A leucine in a loop of the DUF2147 domain-containing protein sat at the heart of the site, with other greasy loop residues beside it and strands bearing tyrosines and charged side chains close by. A 93-residue minibinder faced this surface with its third and fourth helices. Nothing was measured in a lab: the structures were predicted, and each effect was called from the model's score.

Target sequence: MKKTLVPLFFAAFSLLGFSYAYAQNLDTITGNWTTFDDGTNQPAAIVRISEKNGLFFGVITKLLDPKAPVNCDKCQDLRKGKPLVGMEILSGLKKTGDLYVGGYILDPDEGEIYKVEMRPTDGGNKLDVRGYVGIPLLGRTQIWNRER

Starting binder: SPPPTEADRKEFERLVEEVLNGPNGVEALRRMAEIVGAAKTDEDLRFYAAAALGYLIRKGKEHVFQKFVDIVFRKRNPSEEDLRDALDAIRAA

Structure prediction before any mutation:
């Protein structure tokens, strides 16, 4: 009877290993994120962050505010007048330790482009998003929530 | 364009004081936004940020620095409503 406990250790290890591998996905900024309007604190959009060749980019996949414009009317580049759903608003982030740096983010409501840094927090369930002009001191931090 | 000078620092500090306590706070915010909007380099932006923050620290008002950042440095072409709202928020804090 005691010698049959070895299979239970392998089974328990497999379950723990599976759970551990699943939890590792929360240590990256990839995934779906709910953004919030700074003024109203209401959900604004879903942004999907993906990685390609060590660089992270994000696309709006859904708009959550029915009163907001659906096109980037205030954009000042090739995105002007384009639909927000499907628009890449985040580009160029690179992971450096716990921080994601060197990126740019579009605020589609104002049409402003900021330098951006990001950090996963709350065990990967939240994302600190700091958009800044010139230097990080001239920034503002928003918090995005990971979608399930 | 030439780098900002000590006279530019003193003028920017005068505008901060006008925002905090003067009769022309909206005009002062608009002028600050115009000055920063003409800045071409990160070094020029750092200069004006340091001028504003340094002045606010000396006045015990560093807690409103973020509100200056939002309206003066981050907001492009603020409307009159934007400037008035920011003034009210700065003074209410």
């Amino acid at each position: 009877m005691k010698k049959t406990l070895v299979p239970l250790f392998f089974a328990a290890f497999s379950l723990l290993g599976f759970s551990y591998a699943y939890a590792q996905n929360l240590d990256t900024i990839t995934g779906n994120w709910t953004t919030f309007d700074d003024g109203t604190n209401q959900p604004a959009a879903i942004v999907r962050i993906s990685e390609k060749n060590g660089l992270f980019f994000g696309v709006i996949t859904k708009l959550l505010d029915p009163k907001a414009p659906v096109n980037c009317d205030k954009c000042q580049d090739l995105r002007k007048g384009k639909p927000l759903v499907g628009m890449e608003i985040l580009s160029g982030l690179k992971k450096t330790g716990d921080l994601y740096v060197g990126g740019y983010i579009l605020d589609p409501d104002e049409g402003e482009i900021y330098k951006v840094e990001m950090r996963p927090t709350d065990g990967g369930n939240k994302l600190d998003v700091r958009g800044y002009v010139g230097i990080p001191l001239l920034g503002r931090t928003q918090i995005w929530n990971r979608e399930r | 364009s030439p780098p900002p000078t000590e006279a530019d620092r003193k003028e920017f500090e005068r505008l901060v004081e006008e925002v905090l306590n003067g009769p022309n706070g909206v005009e002062a915010l608009r002028r600050m936004a115009e000055i920063v909007g003409a800045a071409k380099t990160d070094e020029d932006l750092r200069f004006y940020a340091a001028a504003a923050l340094g002045y606010l620290i000396r006045k015990g008002k560093e807690h409103v620095f973020q509100k200056f950042v939002d309206i003066v440095f981050r907001k492009r072409n603020p409307s009159e409503e934007d400037l008035r709202d920011a003034l009210d928020a700065i003074r209410a804090a």

Round 1 was V69->K, in helix 4, where the valine rested against target L138. The variant ranked far lower than the start, which remained the current lead. The model could not place the binder with confidence, so there were no new contacts to read. A charged lysine was probably a poor fit against the nonpolar loop.

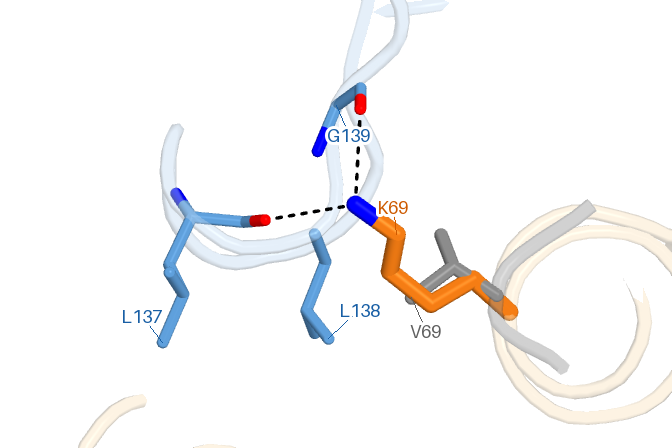
V69->K near target L137, L138 and G139, with the old side chain gray, the new one orange and target residues blue. The close-ups each come from a single predicted structure, whose polar contacts are dashed; the text goes by what most predictions agree on, which may be fewer bonds.

Round 2, R74->L, replaced a helix 4 arginine that lay against target Y114 and G139 and hydrogen-bonded to the backbone of G131. The swap was far superior by the score and became the current lead. Leucine gave up the G131 bond but touched Y114, Y132, V133 and G139, and its backbone hydrogen-bonded to Y114. This largely nonpolar patch likely suited a hydrocarbon better than a charge, which is costly to take out of water.

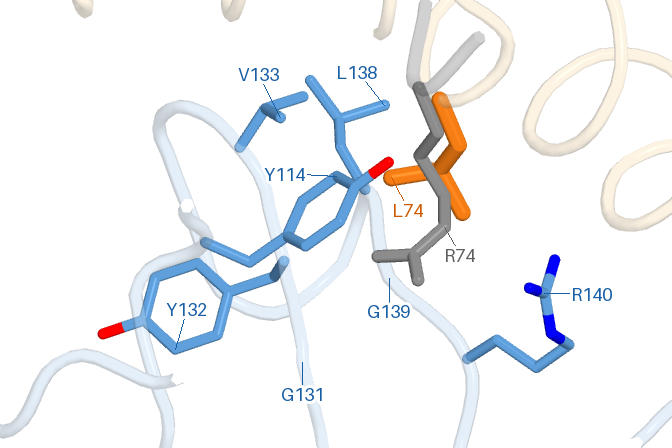
R74->L among target Y114, G131, Y132, V133 and G139.

In round 3, F73->I changed a helix 4 ring that leaned on target L138. It ranked lower than the current lead and was dropped. Isoleucine touched target V133 and L138, and binder L45 reached L138 too, but binder L74 lost Y114, Y132 and V133 while gaining R140. The smaller, branched side chain may have unsettled its neighbour's packing.

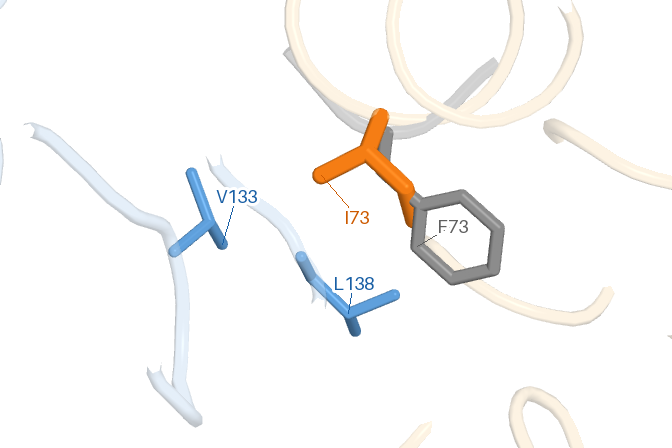
F73->I beside target V133 and L138.

Round 4 tried R76->K in a binder loop, where arginine both lay against target E112 and formed a salt bridge with it. By the score the variant was inferior, and arginine stayed. Lysine still touched E112 but made no salt bridge, and binder L74 lost target Y132. Although the charge was the same, the shorter side chain perhaps reached the carboxylate less well.

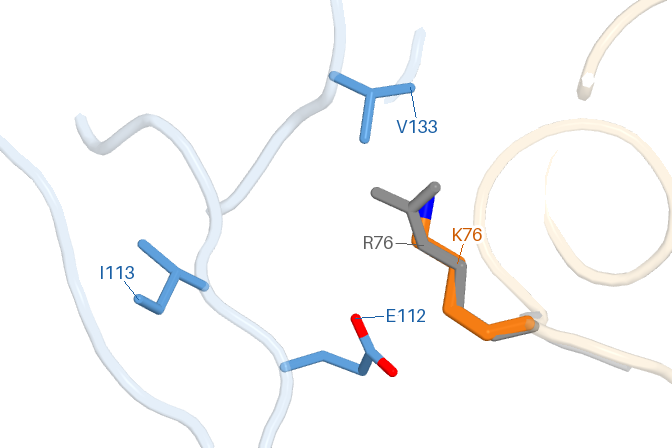
R76->K with target E112, I113 and V133.

Round 5, A49->G, removed a helix 3 methyl group that touched target L138. This design ranked higher, making R74->L/A49->G the current lead. Glycine only grazed L138, but binder L45 gained target V133 and G134, and binder V69 gained G139. Glycine usually costs a helix some stability, yet here the extra room may have let the helices settle closer around the target loop.

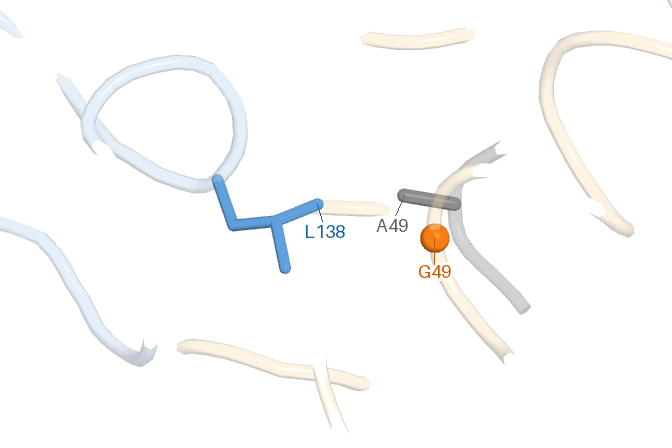
A49->G next to target L138.

In round 6 the swap was D42->Y, at a helix 3 aspartate that formed a salt bridge with target K115 and touched G134. The result was far inferior by the score and was set aside. No reliable arrangement of the complex emerged. Loss of the charge pair, the bulk of the ring, or both could have been responsible.

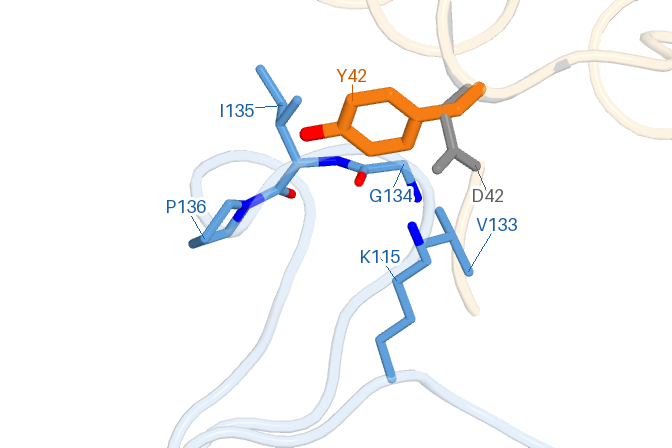
D42->Y laid onto the earlier design's pose, near target K115, V133, G134 and I135.

Round 7 made F65->S in helix 4, where the ring lay on target L137. It ranked far below the current lead, so phenylalanine stayed. Serine held no lasting contact with the target, and helix 3 changed too: binder D42 lost G134, and binder L45 lost V133 and G134. Binder R46 now touched G134 and hydrogen-bonded to its backbone, but also came close to the like charge of target K115. Removing the ring probably took away a nonpolar support that positioned both helices.

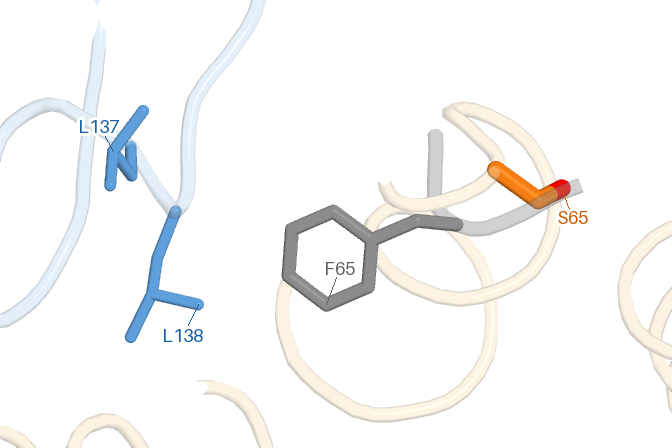
F65->S facing target L137 and L138.

Round 8, R46->E, reversed the charge of a helix 3 residue that rested on target I135. The variant was superior by the score, and the current lead became R74->L/A49->G/R46->E. Glutamate touched I135 as well, so the contacts did not explain the gain. One possibility was that a negative charge sat more comfortably in the neighbourhood of target K115.

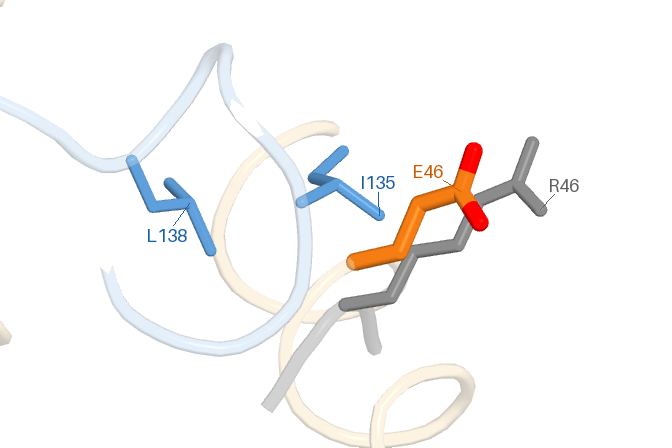
R46->E alongside target I135 and L138.

Round 9 repeated R76->K on this newer lead, in which the arginine touched target E112 without a salt bridge. The two designs ranked about level, and the swap was not kept. Lysine made the same contact with E112. Unlike in round 4, there was no salt bridge to lose, which could explain why the same swap fared differently.

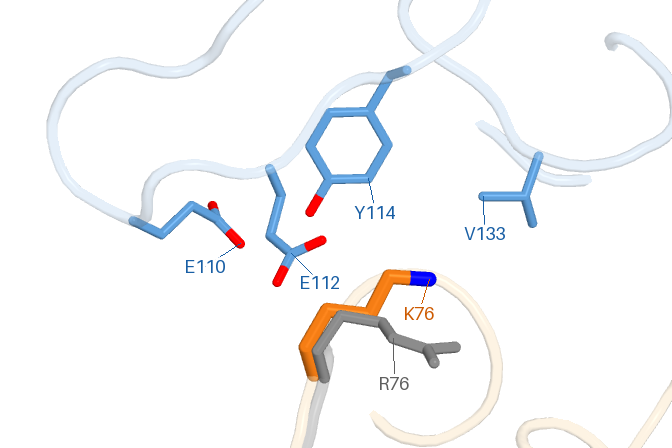
R76->K with target E110, E112, Y114 and V133.

In round 10, F65->Y added a hydroxyl to the helix 4 ring that met target L137. The variant ranked lower and was dropped. Tyrosine kept the L137 contact, and binder K75 gained a salt bridge with target E110, so no lost contact accounted for the result. Together with the serine variant, it suggested that this position preferred a wholly nonpolar side chain.

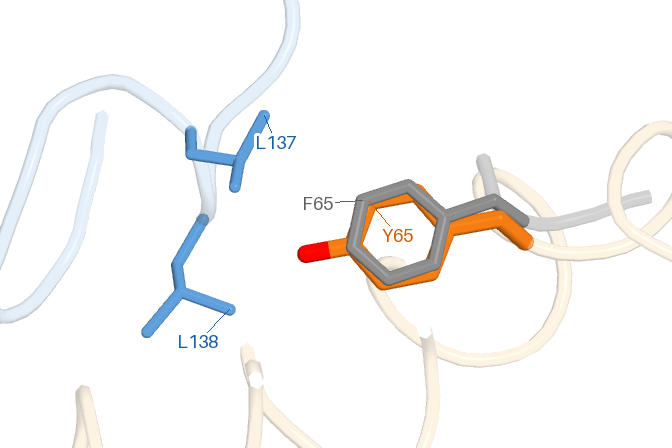
F65->Y beside target L137 and L138.

Round 11 was L53->V, shortening a helix 3 side chain that also touched target L137. The score was essentially unchanged, and the current lead kept its leucine. Valine hardly reached L137, which implied that this contact contributed little.

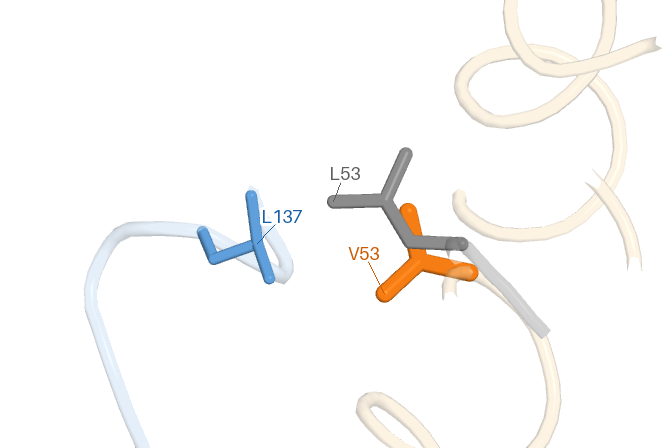
L53->V opposite target L137.

Round 12, E46->D, took one methylene from the helix 3 glutamate lying against target I135. It was inferior by the score, and glutamate stayed. Aspartate touched I135 and hydrogen-bonded to its backbone, while binder K75 paired with target E110. However, binder L45 lost G134 and binder L74 lost Y132. With the charge unchanged, length seemed to matter: the shorter acid may have drawn the binder into a poorer fit elsewhere.

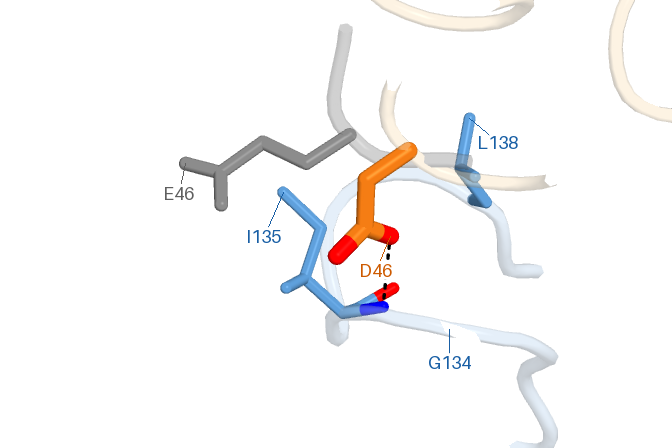
E46->D near target G134, I135 and L138.

Round 13 restored the starting residue in helix 4 with L74->R. By then the leucine touched target Y114, Y132, V133, G139 and R140, with a backbone hydrogen bond to Y114. The reversal ranked far lower and was not carried forward. Arginine kept most of these contacts and regained its bond to the G131 backbone, but lost Y132 and V133. As in round 2, nonpolar packing appeared to be worth more here than the extra hydrogen bond.

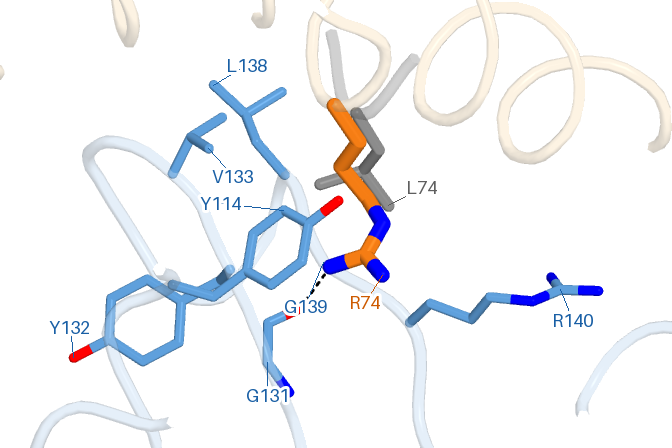
L74->R among target Y114, G131, Y132, V133, G139 and R140.

In round 14, G49->W put the largest side chain at the helix 3 glycine, which only brushed target L138. By the score it was far inferior, leaving the current lead in place. Tryptophan touched target I135, L137 and L138, and binder K75 formed a salt bridge with E110. Meanwhile binder L45, E46 and V69 lost target G134, I135 and G139, respectively. The ring probably acted as a wedge, consistent with glycine having outranked alanine.

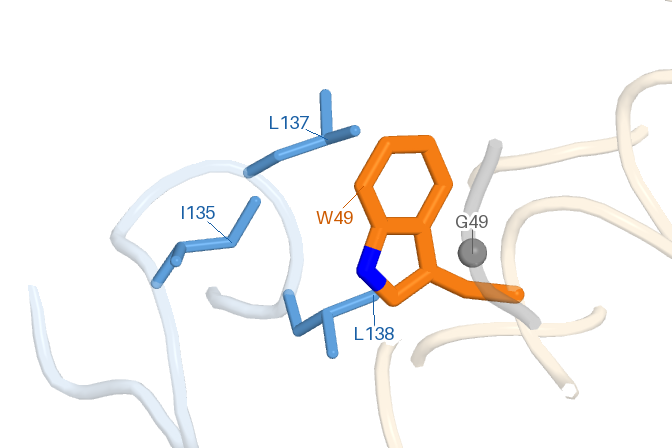
G49->W against target I135, L137 and L138.

Round 15 tried L74->H at the helix 4 leucine that spanned target Y114, Y132, V133, G139 and R140. Histidine ranked far lower, and leucine was retained. The new ring hydrogen-bonded to the backbone of target L138 and kept most of the packing, but the V133 contact and the backbone bond to Y114 were gone. Like arginine, it was polar and missed V133, which again pointed to a preference for an aliphatic side chain.

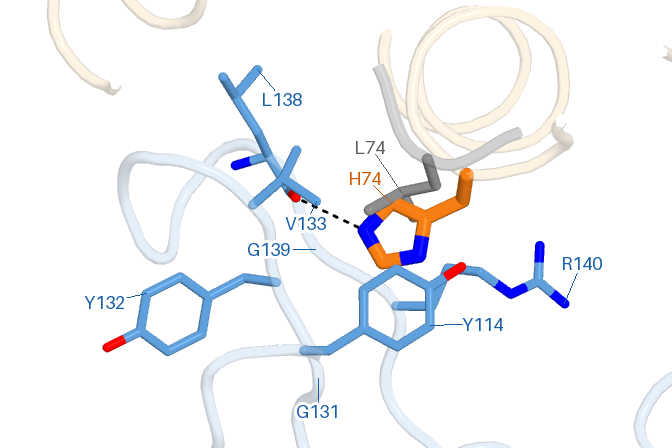
L74->H surrounded by target Y114, Y132, V133, L138, G139 and R140.

Round 16, Q66->Y, replaced a helix 4 glutamine that hydrogen-bonded to the backbone of target G139. The swap was inferior by the score and was discarded. Tyrosine found no consistent partner on the target. Its rigid ring presumably could not put a hydrogen-bonding group where the flexible amide had been.

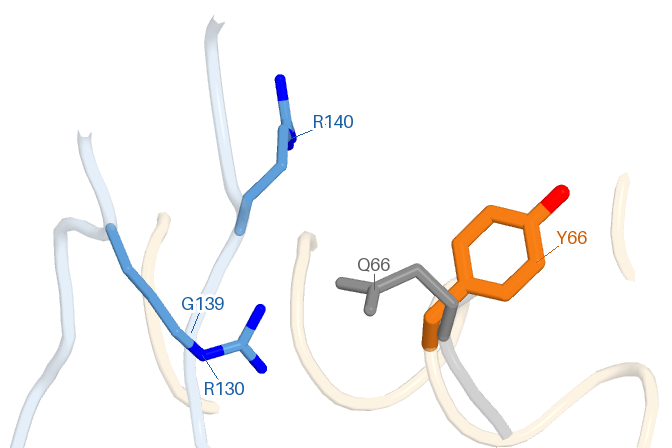
Q66->Y near target R130, G139 and R140.

The best design overall was R46->E/A49->G/R74->L, which ranked far higher than the start and had a confidently predicted interface.

Its sequence: SPPPTEADRKEFERLVEEVLNGPNGVEALRRMAEIVGAAKTDEDLEFYGAAALGYLIRKGKEHVFQKFVDIVFLKRNPSEEDLRDALDAIRAA

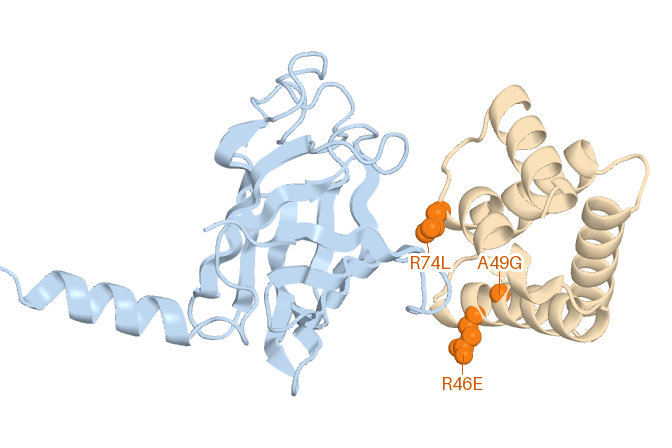
The whole final complex, with the target pale blue, the binder pale orange and the side chains that differ from the start as orange spheres.

The predictions favored a binder that enclosed the target's greasy loop with nonpolar side chains, mainly from helix 4: F65 on target L137, V69 and F73 on L138, and a leucine at 74 spread across Y114, Y132, V133, G139 and R140. On helix 3 they favored glycine at 49, apparently to leave room for target L138, and glutamate over arginine or aspartate at 46, beside I135. Binder L45 added packing on G134, and position 53 accepted leucine or valine.

Around this core, the preferred polar residues were binder D42 paired with target K115, Q66 bonded to the G139 backbone, and R76 beside E112, where lysine at best matched it. Binder D70 paired with target R140 but was never varied. The predictions disfavored charged or polar side chains at binder positions 65, 69 and 74, bulk at 49, isoleucine at 73, and tyrosine at 42 or 66. An added hydrogen bond or salt bridge did not rescue any variant that lost nonpolar packing.